Engineer: The target is a putative restriction endonuclease domain-containing protein from Cyanobacteriota: MIQAQAEPKLYSFDEFISWYPENSQVRYELHDGVIIEMPKPKGKHSNLTGALIEQLLIIIRQMGKGGIWTIPRESIVKPKRQQSGYEPDIIVLNQEVLGAEPRWESESIIQNPDSVKLIVEVVSTNWRDDYYNKLQVRPVAN

The starting nanobody, numbered sequentially along its chain: QVQLVESGGGLVQVGGSLRLSCVVSGSLFRYEAVGWYRQAPGKRREMVADIFSTGRTDYAGSVKGRFTISRDNAKKTSYLQMNNVKPEDTGVYYCRLKGRKVYWGQGTQVTVSS

Analyst: All structures and binding effects here are computed estimates that only experiments could confirm.

Engineer: Is R100F/V102L a neutral change as far as binding goes?

Analyst: No, it's predicted to be very detrimental. In the starting design, R100 in CDR3 lies against the target's I17, I76 and E107 and hydrogen-bonds to the E107 backbone, while the binder's V102 grazes target E22. The variant has no reliable docking position. Phenylalanine gives up a positive charge beside an acidic residue, but either mutation could be responsible.

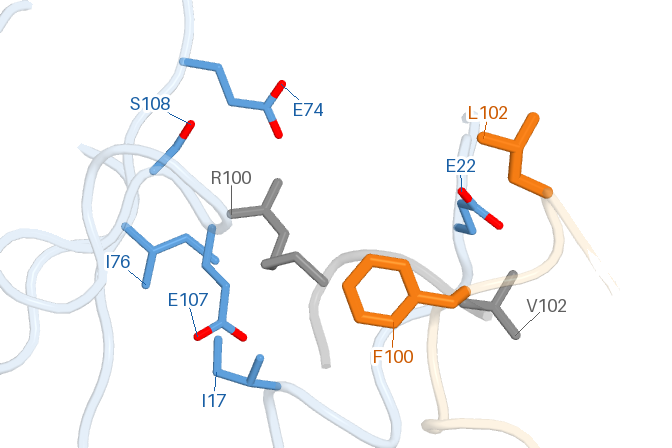
R100F/V102L on the earlier pose near target I17, E22, I76 and E107, with old side chains gray, new ones orange and target residues blue. Throughout, dashed lines are the polar contacts of just the one model drawn; the text counts only contacts that most of the models share.

Engineer: Would G99W hurt how this binder sticks to the target?

Analyst: Yes, it's predicted to hurt badly. G99 in CDR3 lightly brushes the target's I17, S18 and E107, and with tryptophan there the complex becomes uncertain. The large ring may not fit, or the loop may need a backbone shape that only glycine adopts easily.

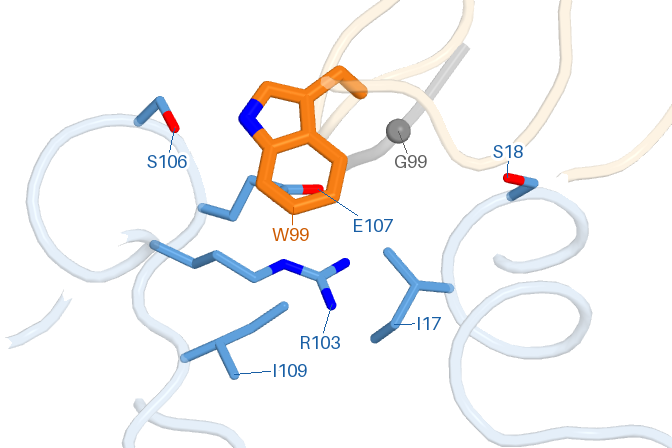
G99W on the earlier pose, with target I17, S18 and E107.

Engineer: Is binding lower or higher after A33N/R100N?

Analyst: Much lower, by prediction, with no dependable binding arrangement. A33 in CDR1 normally hydrogen-bonds through its backbone to target S18, a close approach that asparagine might crowd. At binder position 100, asparagine lacks arginine's charge and its long reach across target I17 and I76. The two effects can't be separated.

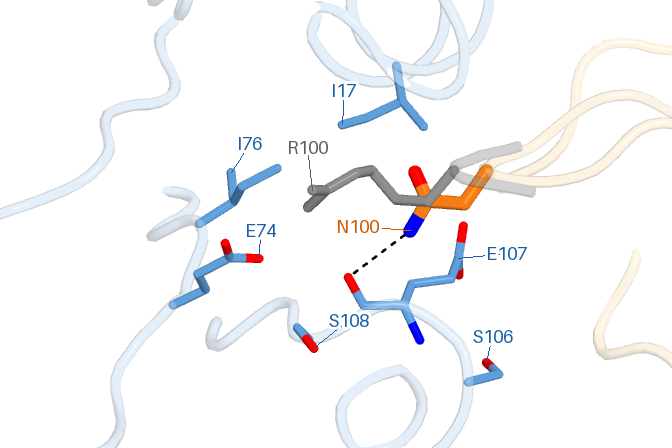
R100N with target I17, I76 and E107.

Engineer: Does R56P/K98P make the binder stick better?

Analyst: No, modelled binding gets far worse, and the binder finds no convincing placement. R56 in CDR2 ordinarily forms a salt bridge with target E15 and a hydrogen bond to the L10 backbone. K98 in CDR3 bonds to the backbone of target I17, S18 and Y20. Proline has neither a charge nor a hydrogen-bond donor, and it could distort either loop.

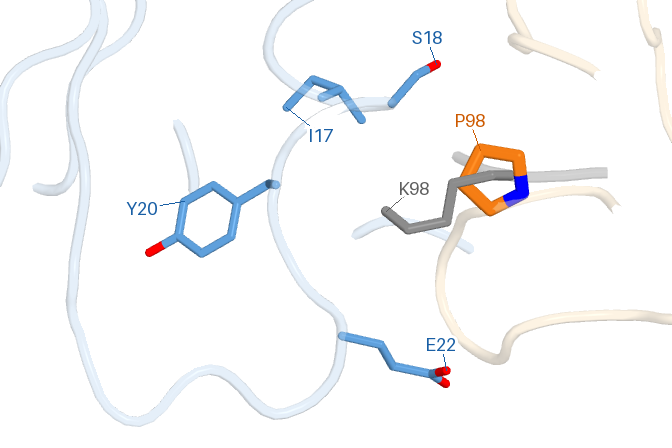
K98P on the earlier pose, with target I17, S18 and Y20.

Engineer: Does Y31E/K98R bind less or more avidly than the running best?

Analyst: Far less avidly, the prediction says, with no trustworthy pose. Y31 in CDR1 rests on the target's D14 and R103, so glutamate removes a ring and may bring negative charge near D14. Arginine keeps the charge of the binder's K98, but its broad tip might not fit the backbone oxygens that lysine reaches. Either could explain the drop.

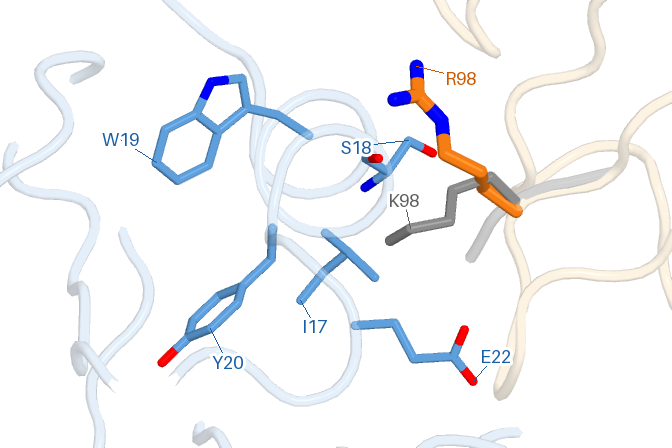
K98R on the earlier pose, with target I17, S18 and Y20.

Engineer: Is A33S/F52Y neutral for binding?

Analyst: No, it's expected to be strongly detrimental. Each mutation adds just a hydroxyl, yet the binder no longer settles clearly on the target. F52 in CDR2 sits against target E15 and S18, and the binder's A33 also meets S18. That patch may have little room for extra polar atoms, though the pair doesn't show which one matters.

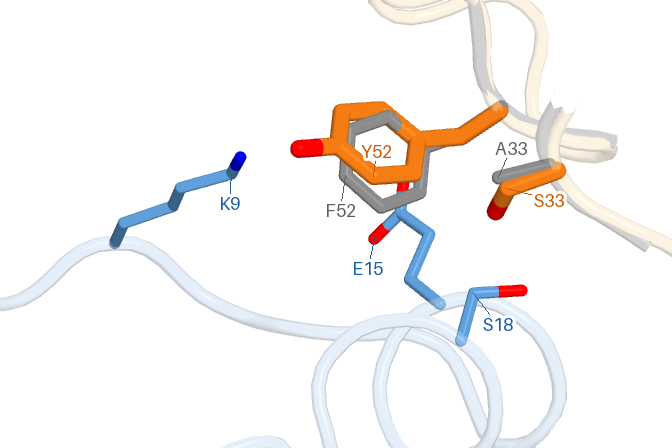
A33S/F52Y on the earlier pose, with target E15 and S18.

Engineer: Would G99S/R100Q hurt binding?

Analyst: Yes, it should hurt a great deal, and no firm pose emerges. These CDR3 neighbors both face the target's I17 and E107. Serine restricts a backbone that glycine leaves free, and glutamine can donate hydrogen bonds but lacks arginine's charge. Both are plausible causes.

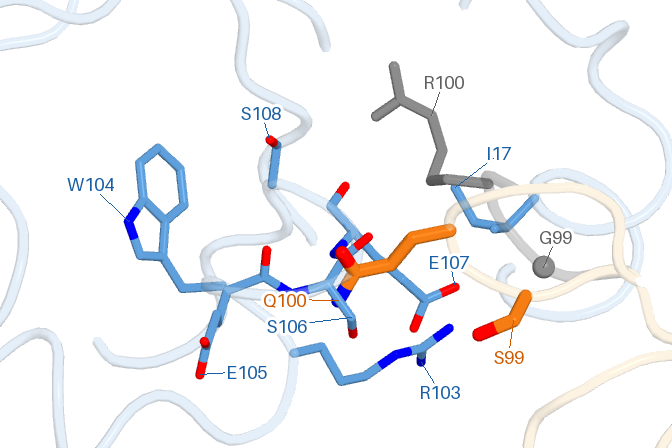
G99S/R100Q on the earlier pose, with target I17 and E107.

Engineer: With V102L alone, is binding lower or higher?

Analyst: Predicted binding is much lower, and the docking becomes unreliable. V102 in CDR3 only skims target E22, so the contacts don't explain so large an effect. Perhaps a longer nonpolar side chain disturbs the loop or crowds that carboxylate. Since leucine suffices for the loss, the earlier R100F/V102L result says little about phenylalanine.

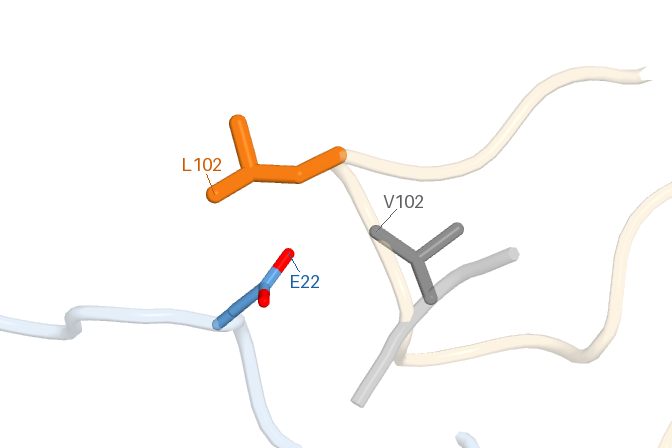
V102L on the earlier pose, with target E22.

Engineer: Does F52L/D58Y improve the binder's grip?

Analyst: No, the expected grip is far weaker, with no well-defined complex. In CDR2, leucine replaces the flat ring lying on target E15 and S18, while tyrosine replaces an aspartate with only marginal contact to target K9. Lost packing or added bulk could be the cause.

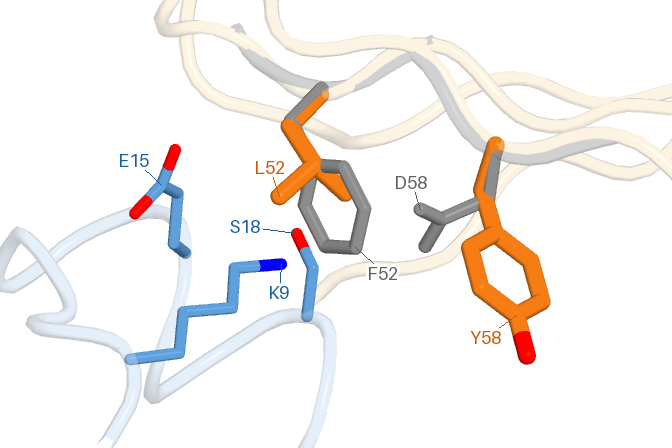
F52L/D58Y on the earlier pose, with target K9, E15 and S18.

Engineer: Does R100N/V102I bind less or more avidly than the running best?

Analyst: Much less avidly, as modelled, and its position on the target is uncertain. Asparagine shortens the CDR3 side chain that spans target I17, I76 and E107, and isoleucine adds nonpolar bulk beside target E22. That echoes V102L, but neither mutation is isolated here. The starting design remains the running best.

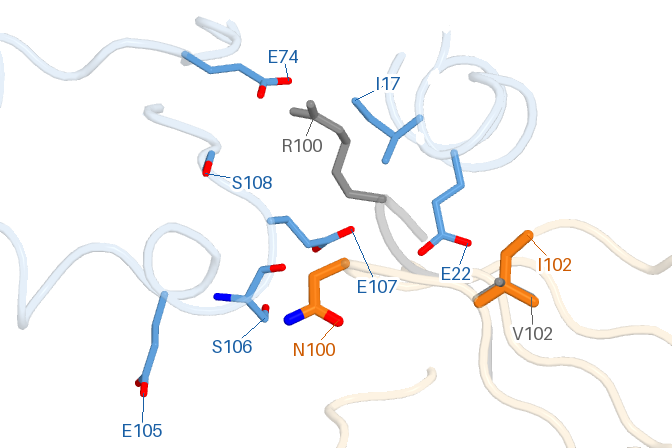
R100N/V102I on the earlier pose, with target I17, E22 and E107.

Engineer: Is E32N/V102A a neutral change?

Analyst: No, it's predicted to be beneficial, and it becomes the running best. E32 in CDR1 has only a glancing contact with target S18, whereas N32 hydrogen-bonds to target R103 and E107. Removing a negative charge near E107 plausibly helps. The binder's A102 still just grazes target E22.

Elsewhere, binder L28 gains packing on target S106, and binder R96 gains a salt bridge to E22. Binder K98 loses its packing on target S18 and its bonds to the I17 and S18 backbone. The credit belongs to the pair.

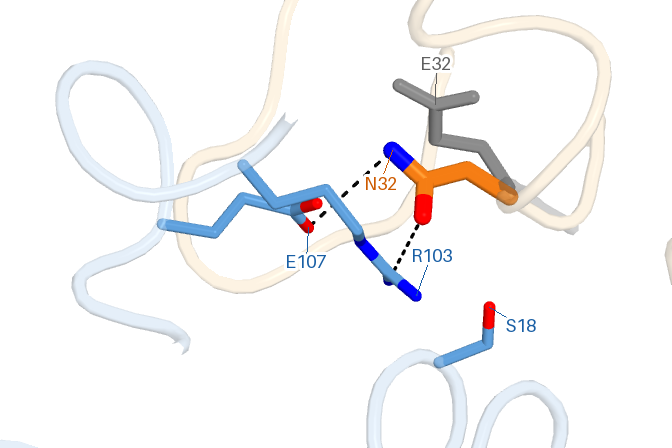
E32N with target S18, R103 and E107.

Engineer: Would adding R30K/D58N hurt binding?

Analyst: No, it should help, actually, and both mutations carry forward. Position 30 in CDR1 makes no lasting target contact with either side chain. In CDR2, D58 has none in the running best, and N58 only brushes target K9. The binder's Y31 also loses its packing on target D14. These contacts don't explain the gain, though shedding a negative charge might suit this largely acidic site.

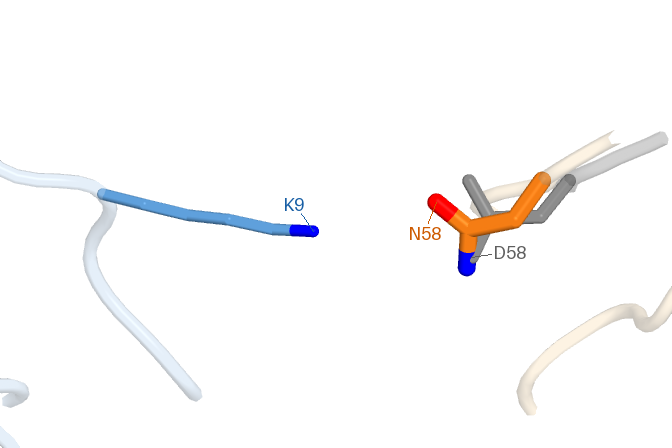
D58N with target K9.

Engineer: Is binding lower or higher after Y31F/S53N?

Analyst: Lower, by prediction, so neither is kept. In CDR1, F31 packs on target D14 and R103, where tyrosine packs only on R103. In CDR2, N53 turns serine's faint contact with D14 into a hydrogen bond, and binder N32 picks up a bond to R103. The added contacts don't account for the decline. Losing tyrosine's hydroxyl or stripping water from D14 might cost more than they return.

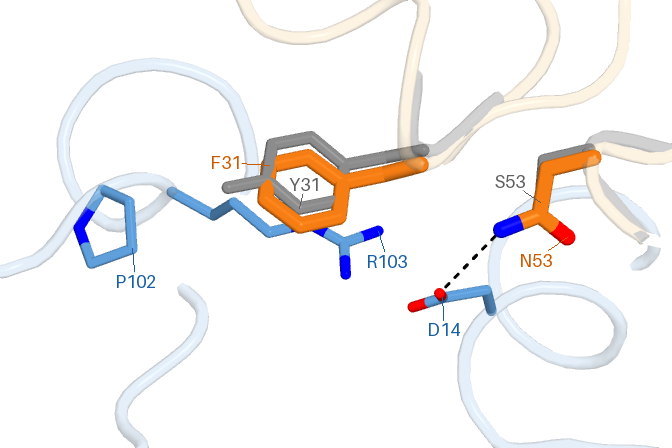
Y31F/S53N with target D14, P102 and R103.

Engineer: Does A102T make the binder stick better?

Analyst: Yes, it improves predicted binding and joins the running best. Alanine at this CDR3 position hardly reaches target E22, while threonine hydrogen-bonds to it. Binder R96 loses its salt bridge to E22, but binder K98 gains packing on target S18 and bonds to the S18 and Y20 backbone. Threonine is about valine's size, so it probably supplies a hydroxyl for the carboxylate without leucine's bulk.

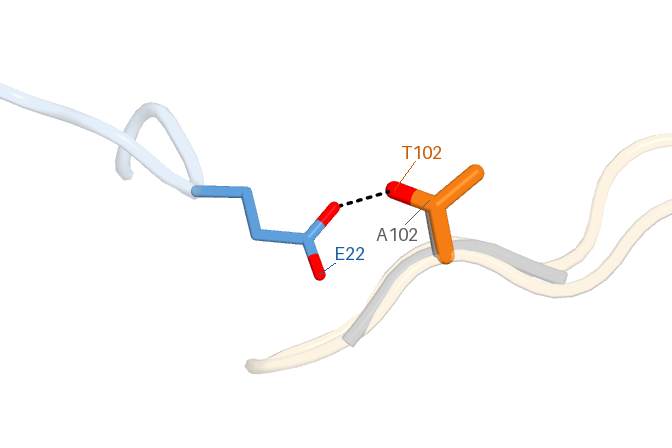
A102T with target E22.

Engineer: Does L28Y/Y31D bind less or more avidly than the running best?

Analyst: It's expected to bind far less avidly, with no credible docking. In CDR1, L28 nestles against target S106 and E107, and Y31 against R103. Tyrosine may be too large for leucine's place. Aspartate could in principle pair with R103, but it gives up the ring's broad surface and adds charge near target D14. Either mutation may be at fault.

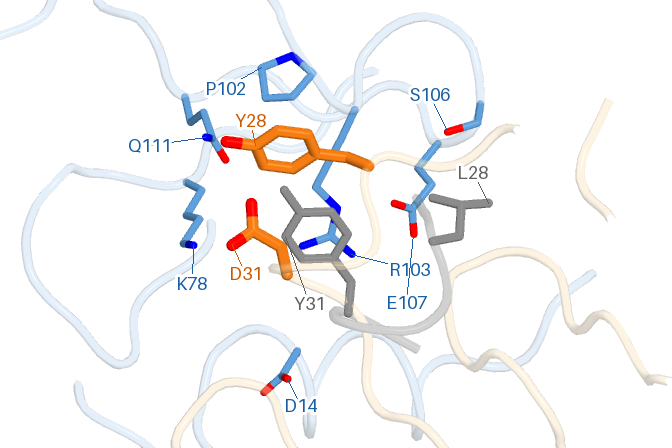
L28Y/Y31D with target D14, R103, S106 and E107.

Engineer: Is A33S by itself neutral for binding?

Analyst: Yes, it's predicted to be about neutral, and the running best keeps alanine. Serine preserves this CDR1 position's hydrogen bond to target S18, as expected for a bond made by the backbone. That points to F52Y in the earlier A33S/F52Y loss, although the surrounding design has changed since then.

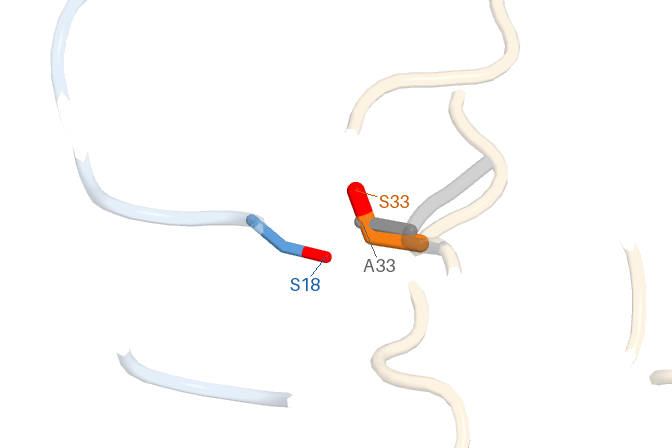
A33S with target S18.

Engineer: Would Y31L/A33Q hurt binding?

Analyst: Yes, it's predicted to hurt severely, leaving the binder's placement unresolved. Leucine removes the CDR1 ring that rests on target R103, and glutamine puts a long side chain where the binder's backbone approaches target S18. Lost ring packing and crowding are both reasonable inferences.

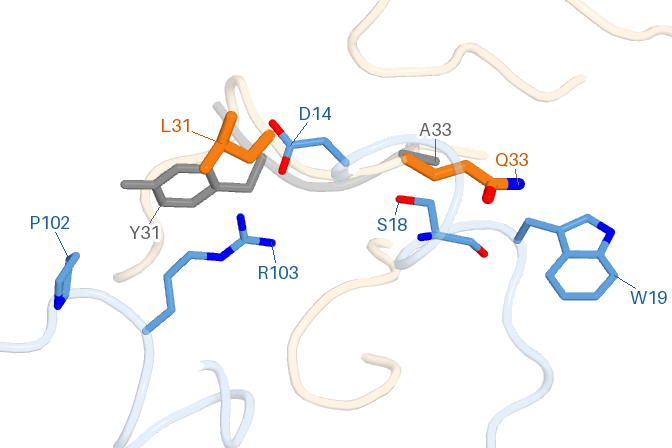
Y31L/A33Q on the earlier pose, with target S18 and R103.

Engineer: Which candidate is best overall?

Analyst: The one carrying R30K/E32N/D58N/V102T relative to the start. Its predicted binding is far better than the starting design's, and its interface is modelled with confidence.

Its sequence is: QVQLVESGGGLVQVGGSLRLSCVVSGSLFKYNAVGWYRQAPGKRREMVADIFSTGRTNYAGSVKGRFTISRDNAKKTSYLQMNNVKPEDTGVYYCRLKGRKTYWGQGTQVTVSS

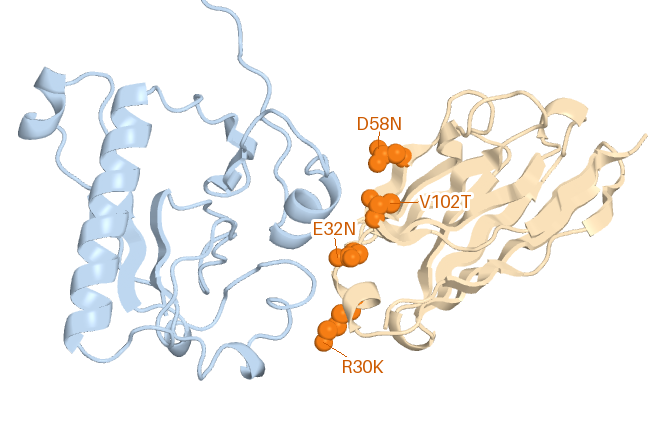
The whole final complex, with the target pale blue, the binder pale orange and side chains that differ from the start as orange spheres.

Engineer: What does this target want from a binder?

Analyst: The predictions favor positive or neutral hydrogen-bond donors facing its acidic residues, supported by close packing. In CDR3, K98 bonds to the backbone of target S18 and Y20. R100 lies across target I17, I76 and E107 and forms a salt bridge with E74. Glycine is favored at binder position 99, and a compact hydroxyl-bearing threonine at 102 to meet target E22.

In CDR1, they favor L28 against target S106 and E107, Y31 on R103, a neutral N32 bonding to E107, and a small alanine or serine at 33 beside S18. In CDR2, F52 covers target E15 and S18, while T54 and R56 engage E15. The binder's K30 and N58 are favored as a pair, for unclear reasons.

The clearest things to avoid are tryptophan at binder position 99 and leucine at 102, each predicted to be very damaging alone. Replacing the binder's Y31, F52, K98 or R100 also looks risky, though that evidence comes from paired mutations. Extra contacts alone don't guarantee better predicted binding.